# Fitting a nanobody to the aromatic face of CspD

How do you grip a surface that is both greasy and charged? CspD, a cold shock-like protein from Pseudomonadota, displays aromatic rings on its strands with lysines and an aspartate close by. A binder has to cover the rings while accommodating the charges.

The target sequence: MYTGMVKWFNNAKGYGFILSEDGGGDIFAHYSAIDMDGYKTLKAGQTVTFETEQGPKGLHATQIQAVEPQTEKQPSPEQQEPELAAN

The starting nanobody: QVQLVESGGGLVQTGDSLRLSCAASGRTSSLVEMGWFRQAPGKERELVAAIHLYLETTYYADFAKGRFTISRDNAKNMLYLRMSSLKPEDTAVYYCAAETKEYPSDDFKDADYWGQGTQVTVSS

Co-folded model of the target and the binder:
């Protein structure tokens, strides 16, 4: 189990990156790996715990959990999944 | 900085196949998404296909489904677009585009890195 801070997370894309405390590179975070009820999202500066697995371009975070109740009040979700914005 | 260079365009006949290539150089470790756009004279640039480099998921515009295939070679930092069953309406300048971890956007059409384009002309 690792601890890190969310670098950024884009709700429209459903992904972002985590900076691990151990100083490793950026770790890819997809919304489907977020272990929380309701709308699955992360916020820049948020502290999380996670496991890792090797992906095609680098480490992917898995079992992502918030360490503390988010850094802001969560908005009311309109959808179960992250907002969809087609490219 | 990332640089993108397209190649493989040219004049072909209706029904032909063609493979476009895009060579990426520079800080390619930062790449997250790559894709192809096209722009015909007098028209807006439109997305053709895209691939997410971490997820390996692909997207195709409706006109491209079944005819075009996006792929890449991770070791060579190459992106490809194989186009088959080409039609005169596929005539356009084709652009390679890329998005990085440092400059996320909400929509890939607003990507920060673009090639200069390669012309594809399909004659009847």
């Amino acid at each position: 189990m690792y601890t890190g801070m969310v670098k950024w997370f884009n709700n429209a894309k459903g992904y972002g990156f985590i900076l691990s405390e151990d100083g490793g590179g950026d770790i890819f975070a997809h919304y489907s790996a977020i272990d929380m009820d309701g709308y699955k999202t992360l916020k820049a500066g948020q502290t999380v715990t996670f496991e890792t697995e090797q992906g095609p371009k680098g480490l992917h975070a898995t079992q992502i959990q918030a360490v503390e109740p988010q850094t802001e009040k969560q908005p009311s979700p309109e959808q179960q999944e992250p907002e969809l914005a087609a490219n | 900085q990332v640089q993108l260079v397209e190649s493989g365009g040219g004049l072909v006949q209706t029904g032909d196949s063609l493979r476009l290539s895009c060579a990426a150089s520079g800080r390619t470790s930062s790449l997250v998404e790559m894709g192809w756009f096209r722009q015909a004279p007098g028209k807006e640039r439109e997305l053709v296909a895209a691939i997410h480099l971490y997820l390996e998921t692909t997207y195709y515009a409706d006109f491209a489904k079944g005819r075009f295939t996006i792929s890449r070679d991770n070791a060579k930092n190459m992106l490809y677009l194989r186009m088959s069953s080409l039609k005169p309406e596929d005539t356009a300048v084709y652009y390679c585009a890329a998005e990085t971890k440092e400059y996320p956007s909400d929509d890939f059409k607003d990507a920060d890195y673009w090639g200069q384009g390669t012309q594809v002309t399909v004659s009847s």

All structures and binding effects here are computed, and would need confirming by experiment. Numbering runs sequentially along each chain, without an antibody scheme. Each round mutates the working design, the best nanobody so far, and is judged against it.

## The aromatic face and CDR3

Is H52Y/Y103R a weaker or stronger partner? In CDR2, H52 rests on the target's Y15 and F28, while Y103 in CDR3 has no steady contact.

Prediction: stronger, and both mutations enter the working design. Y52 touches target Y15 but not F28, and R103 finds no steady partner. The binder's D106 gives up a hydrogen bond to target N10, though its backbone bonds there. Tyrosine may suit the aromatic surface better, but neither mutation is isolated.

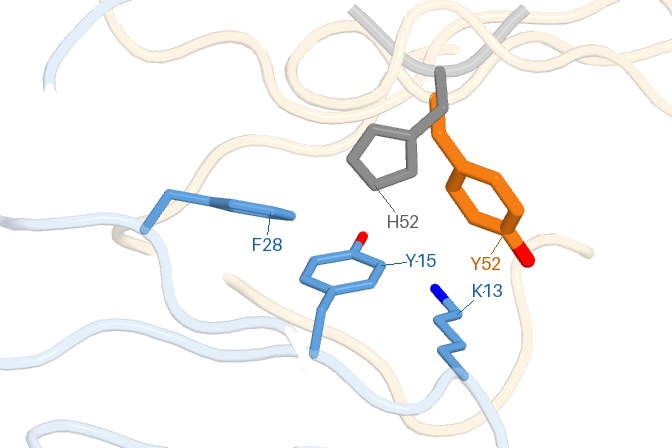
H52Y beside target K13, Y15 and F28, with the old side chain gray, the new one orange and target residues blue. Throughout, dashed lines are the polar contacts of just the one model drawn; only those that persist from model to model count as bonds in the text.

Is S105V/D106E an upgrade or a downgrade? Both CDR3 residues hydrogen-bond to the target's N10 through their backbones.

Prediction: a downgrade. The backbone bonds survive, so the contacts leave the drop unexplained.

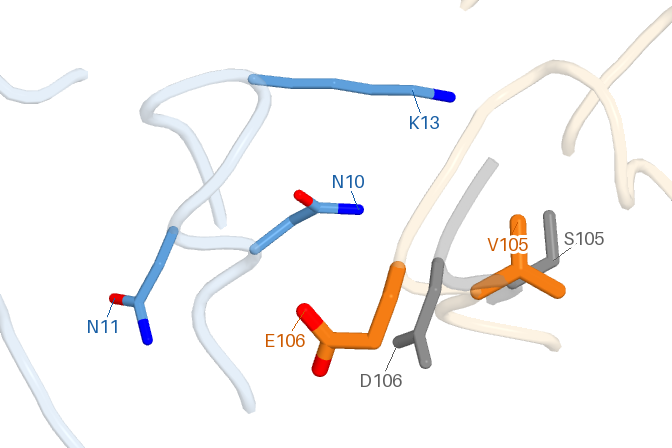
S105V/D106E near target N10, N11 and K13.

Is E102D/D106E worth making? E102 in CDR3 sits near a like charge, the target's D26, and D106 bonds to target N10.

Prediction: probably not, as binding falls. D102 gains a salt bridge to target K7 but stays near D26, and E106 keeps the backbone bond. Suspicion falls on D106E, common to both setbacks.

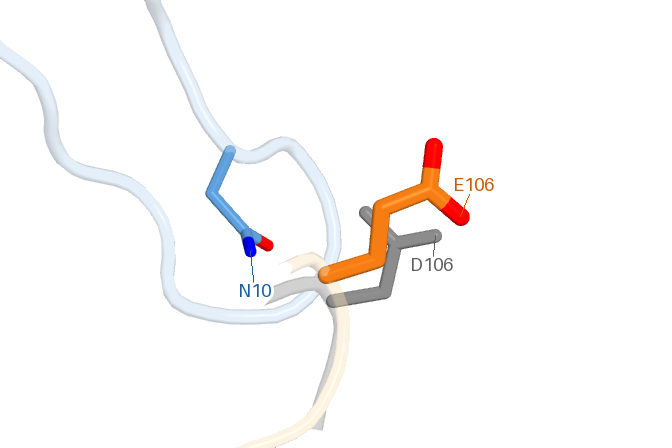
D106E beside target N10.

Would P104L/F108W loosen the hold? In CDR3, P104 lies against the target's W8, and F108 only grazes target K13.

Prediction: yes, greatly. The pose shifts, with L104 off W8 and W108 against target N10. The binder's E33 gains a hydrogen bond to target Y15, but K101 stops packing against target D26 and S105 loses its bond to N10. Rigid proline may help shape this loop, though the added tryptophan could also displace it.

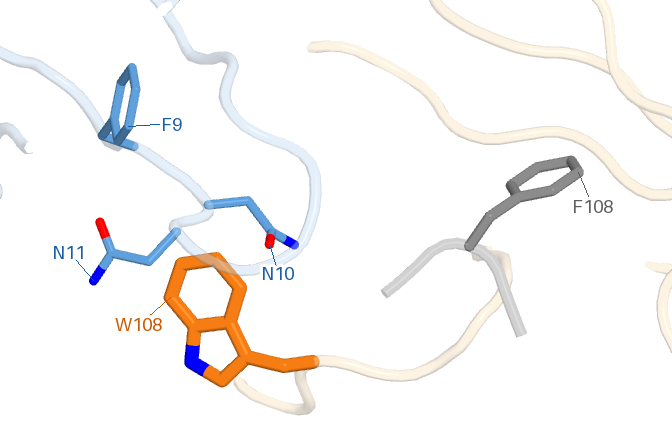
F108W near target F9, N10 and N11, with the old binder laid onto the new pose.

## CDR2 and the N10 edge

What should we expect from L55V/D106E? L55 in CDR2 covers the target's F28 and H30, while D106 bonds to target N10.

Prediction: roughly unchanged binding, so the working design stays. The new residues keep those contacts. The binder's Y52 reaches target K13, while Y54 loses its backbone bond to target H60. Either D106E costs little here or valine offsets it.

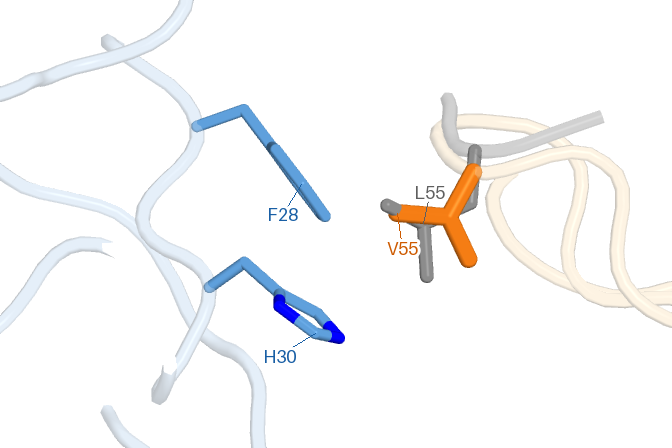
L55V against target F28 and H30.

Does Y52G/D106N make a weaker or stronger partner? Y52 leans on the target's Y15, and D106 has its backbone bond to target N10.

Prediction: far weaker, with no reliable pose. Glycine removes the ring and makes CDR2 more flexible, a plausible cause, although D106N also removes a charge.

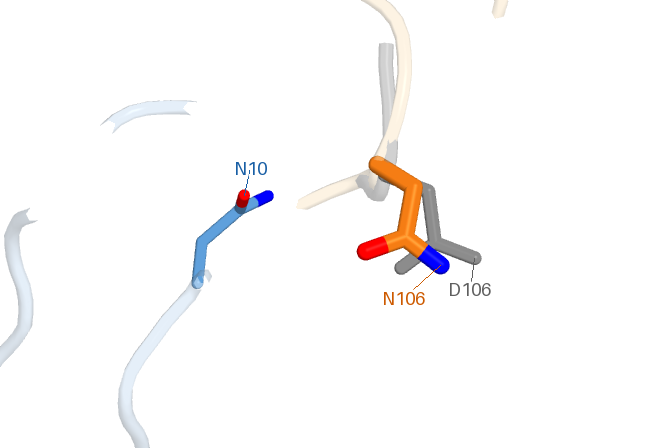
D106N near target N10, with the variant laid onto the earlier pose.

Would Y54W/P104F be an upgrade or a downgrade? Y54 in CDR2 nestles among the target's F17, F28 and K57, its backbone bonded to H60. P104 rests on target W8.

Prediction: a steep downgrade. The larger rings touch more, W54 adding target G58 and F104 adding N10. Yet the binder's E99 and K101 lose their salt bridges to target K13 and D26, and E56 leaves target P56. Extra bulk may prevent the surrounding loops from seating.

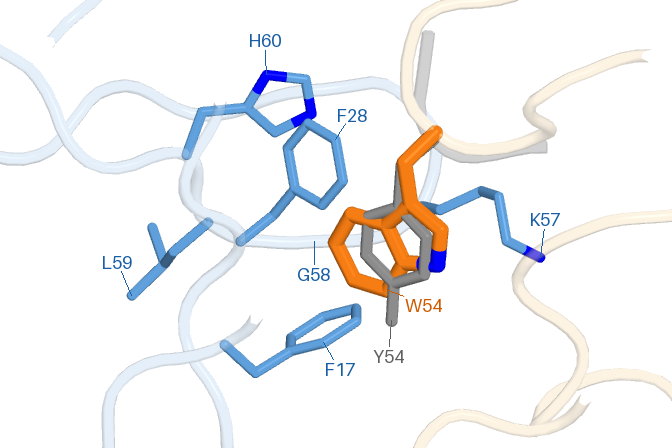
Y54W among target F17, F28, K57, G58, L59 and H60.

Is E102D/S105V worth trying? E102 lies near the target's acidic D26, and the S105 backbone bonds to target N10.

Prediction: probably, yes. Binding improves and both mutations carry forward. V105 keeps the bond, and D102, still near D26, pairs with target K7, a likely benefit. Each mutation fared worse alongside D106E, which strengthens the case against that glutamate.

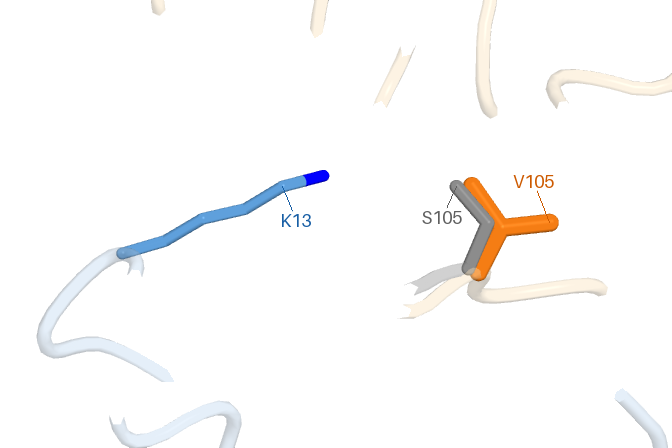
S105V near target K13.

## The loop bearing P56 and K57

Would you expect L53V/E56M to loosen the grip? These CDR2 residues lie against the target's K57 and P56, respectively.

Prediction: yes, sharply. V53 still touches K57, but M56 has no steady partner. The binder's S29 loses its backbone bond to K57, and its R72 ends up near that lysine. Removing an acid beside this positive loop may contribute.

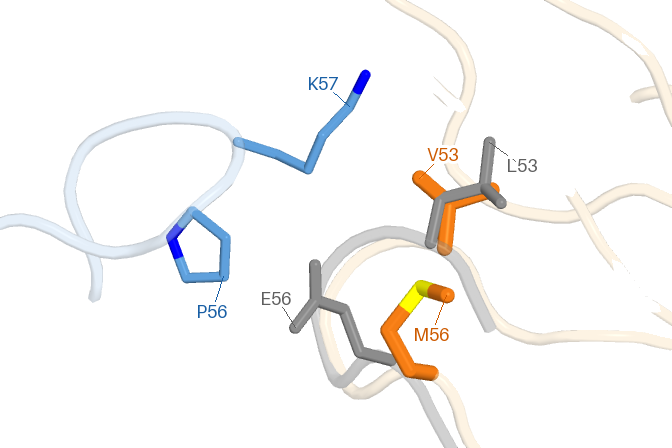
L53V/E56M beside target P56 and K57.

What happens with Y54S/E56F? Y54 contacts the target's F17, F28, K57 and H60, and E56 meets target P56.

Prediction: expect much weaker binding, with no convincing placement. Serine cannot cover the target's rings as tyrosine does, which is a likely cost, though losing the glutamate may matter too.

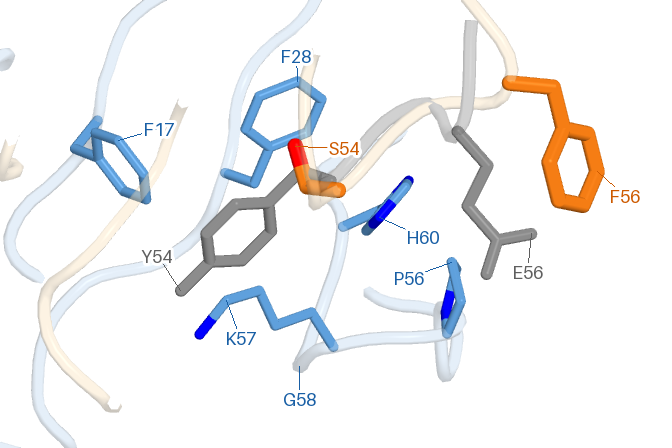
Y54S/E56F, laid onto the earlier pose, near target F17, F28, P56, K57, G58 and H60.

Is L31Q/R103Y the weaker or stronger binder? L31 in CDR1 bonds to the target's K57 through its backbone, while R103 has no lasting contact.

Prediction: much weaker, and the model cannot place it reliably. The starting design docks with Y103, so L31Q is the likelier cause. Leucine may support the shape of CDR1.

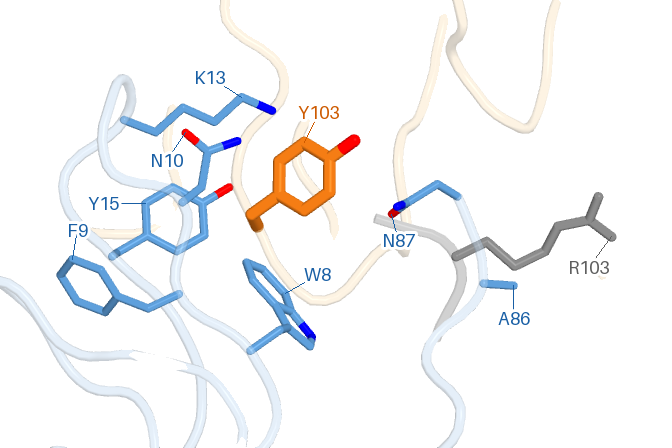
R103Y, laid onto the earlier pose, near target W8, F9, N10, K13, Y15, A86 and N87.

## K13 and the surrounding loops

Is E99Y/F108L a step up or down? In CDR3, E99 forms a salt bridge with the target's K13, which F108 just brushes.

Prediction: a long step down, with no dependable pose. Tyrosine cannot balance the lysine's charge and brings extra bulk, either of which could upset the fit.

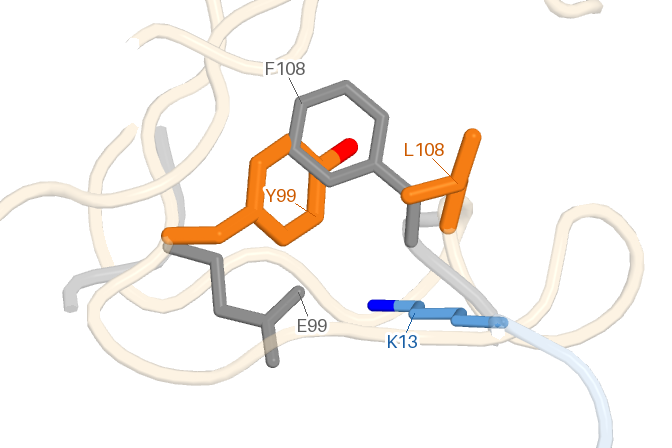
E99Y/F108L near target K13, with the variant laid onto the earlier pose.

Does L55F/R103D pay off? L55 sits on the target's F28 and H30, and R103 lacks a steady partner.

Prediction: no real change, so it is not kept. F55 adds target Y15, as does the binder's V32, while D103 stays unpaired. The binder's S29, Y54 and E56 lose their backbone bond to target K57, backbone bond to H60 and contact with P56, respectively. Gains and losses may cancel.

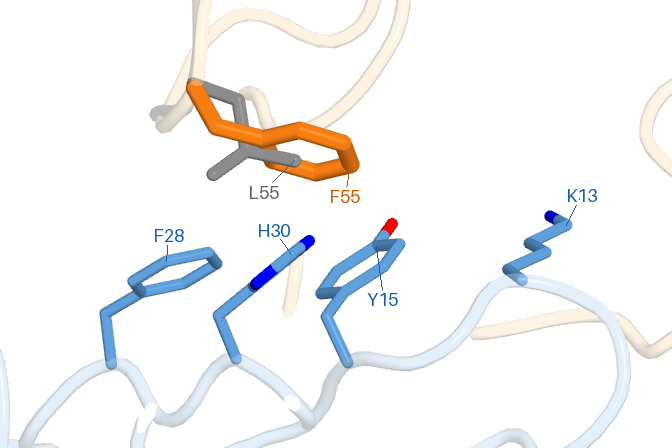
L55F among target K13, Y15, F28 and H30.

Will S29F/T100D loosen the hold? The backbone of S29 in CDR1 bonds to the target's K57, while T100 in CDR3 makes no steady contact.

Prediction: yes, it loosens. F29 keeps the bond and D100 gains no partner, so the contacts offer no explanation.

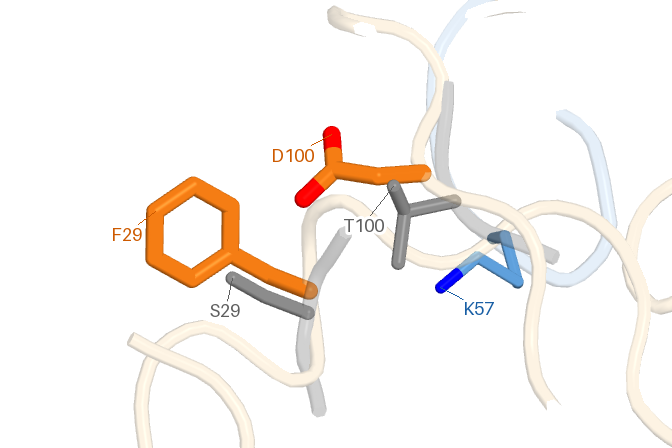
S29F/T100D with target K57.

What would you expect from T100D/F108L? T100 has no regular target contact, and F108 skims the target's K13.

Prediction: stronger binding, and the pair joins the working design. Neither position changes its contacts, but the binder's V32 picks up target Y15 and K101 comes near the like-charged target K7. The benefit may be indirect, through loop shape or overall charge. This result points to E99Y and S29F as the likelier liabilities in the earlier pairings.

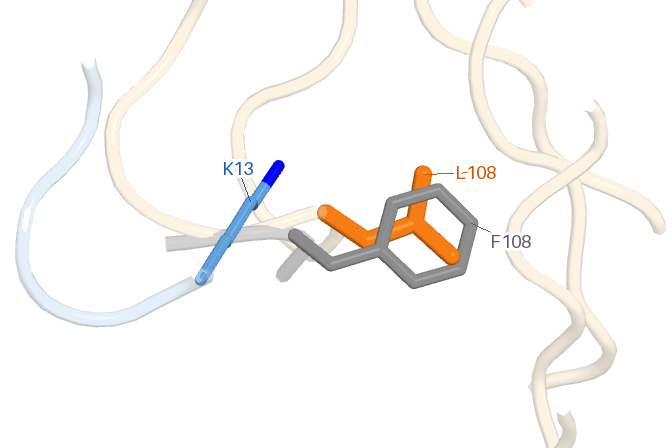
F108L beside target K13.

Does P104S/D106E give a weaker or stronger partner? P104 lies on the target's W8, and D106 has its backbone bond to target N10.

Prediction: far weaker. S104 still touches W8, but E106 now only skirts target N10 and K13, and the binder's K101 moves away from target K7. The drop exceeds those in other D106E rounds, suggesting that proline matters beyond simple contact.

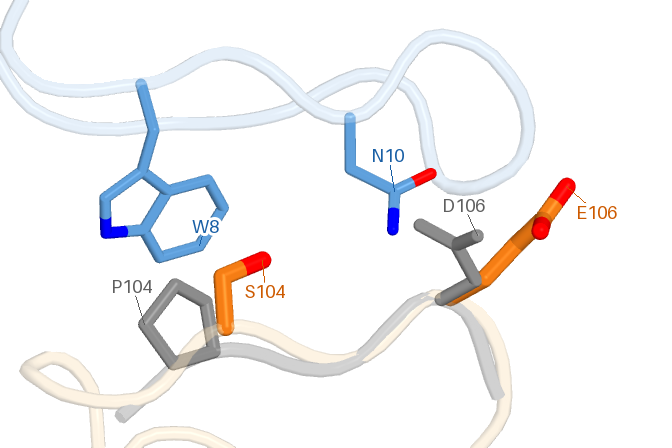
P104S/D106E near target W8 and N10.

## The assembled interface

The best design overall carries H52Y/T100D/E102D/Y103R/S105V/F108L. It is predicted to bind far better than the start, with a confidently modelled interface.

Its sequence: QVQLVESGGGLVQTGDSLRLSCAASGRTSSLVEMGWFRQAPGKERELVAAIYLYLETTYYADFAKGRFTISRDNAKNMLYLRMSSLKPEDTAVYYCAAEDKDRPVDDLKDADYWGQGTQVTVSS

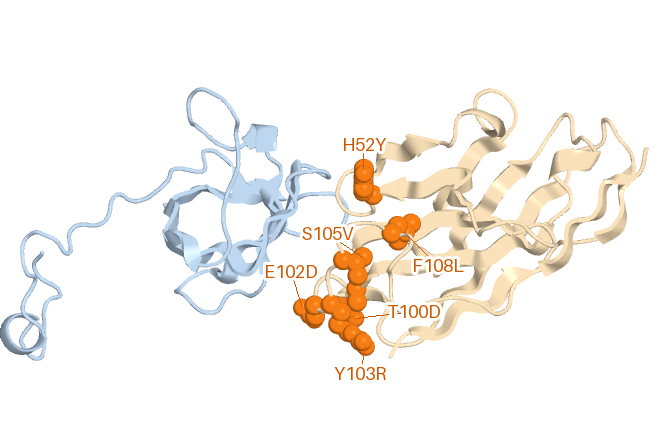
The final complex, with the target pale blue, the binder pale orange and side chains that differ from the start as orange spheres.

## What CspD wants from a binder

The predictions favor well-fitted cover for the target's rings: binder Y52 and V32 on Y15, Y54 on F17 and F28, and P104 on W8. Position 55, over target F28 and H30, appears to accept several hydrophobic side chains.

They also favor complementary charges, with binder E33 and E99 at target K13, K101 at D26, and D102 at K7. Backbone bonds complete the grip, from binder S29 and L31 to target K57, and from V105 and D106 to N10. The binder's L53 and E56 are best kept against the target's P56–K57 loop.

Because mutations come in pairs, individual blame remains an inference. Still, the predictions argue against replacing binder P104, Y54, E56, E99 or L31, stripping position 52 to glycine, adding bulk at 29 or 108, or lengthening D106 to glutamate. A bigger side chain that touches more of CspD can still leave the modelled interface worse off.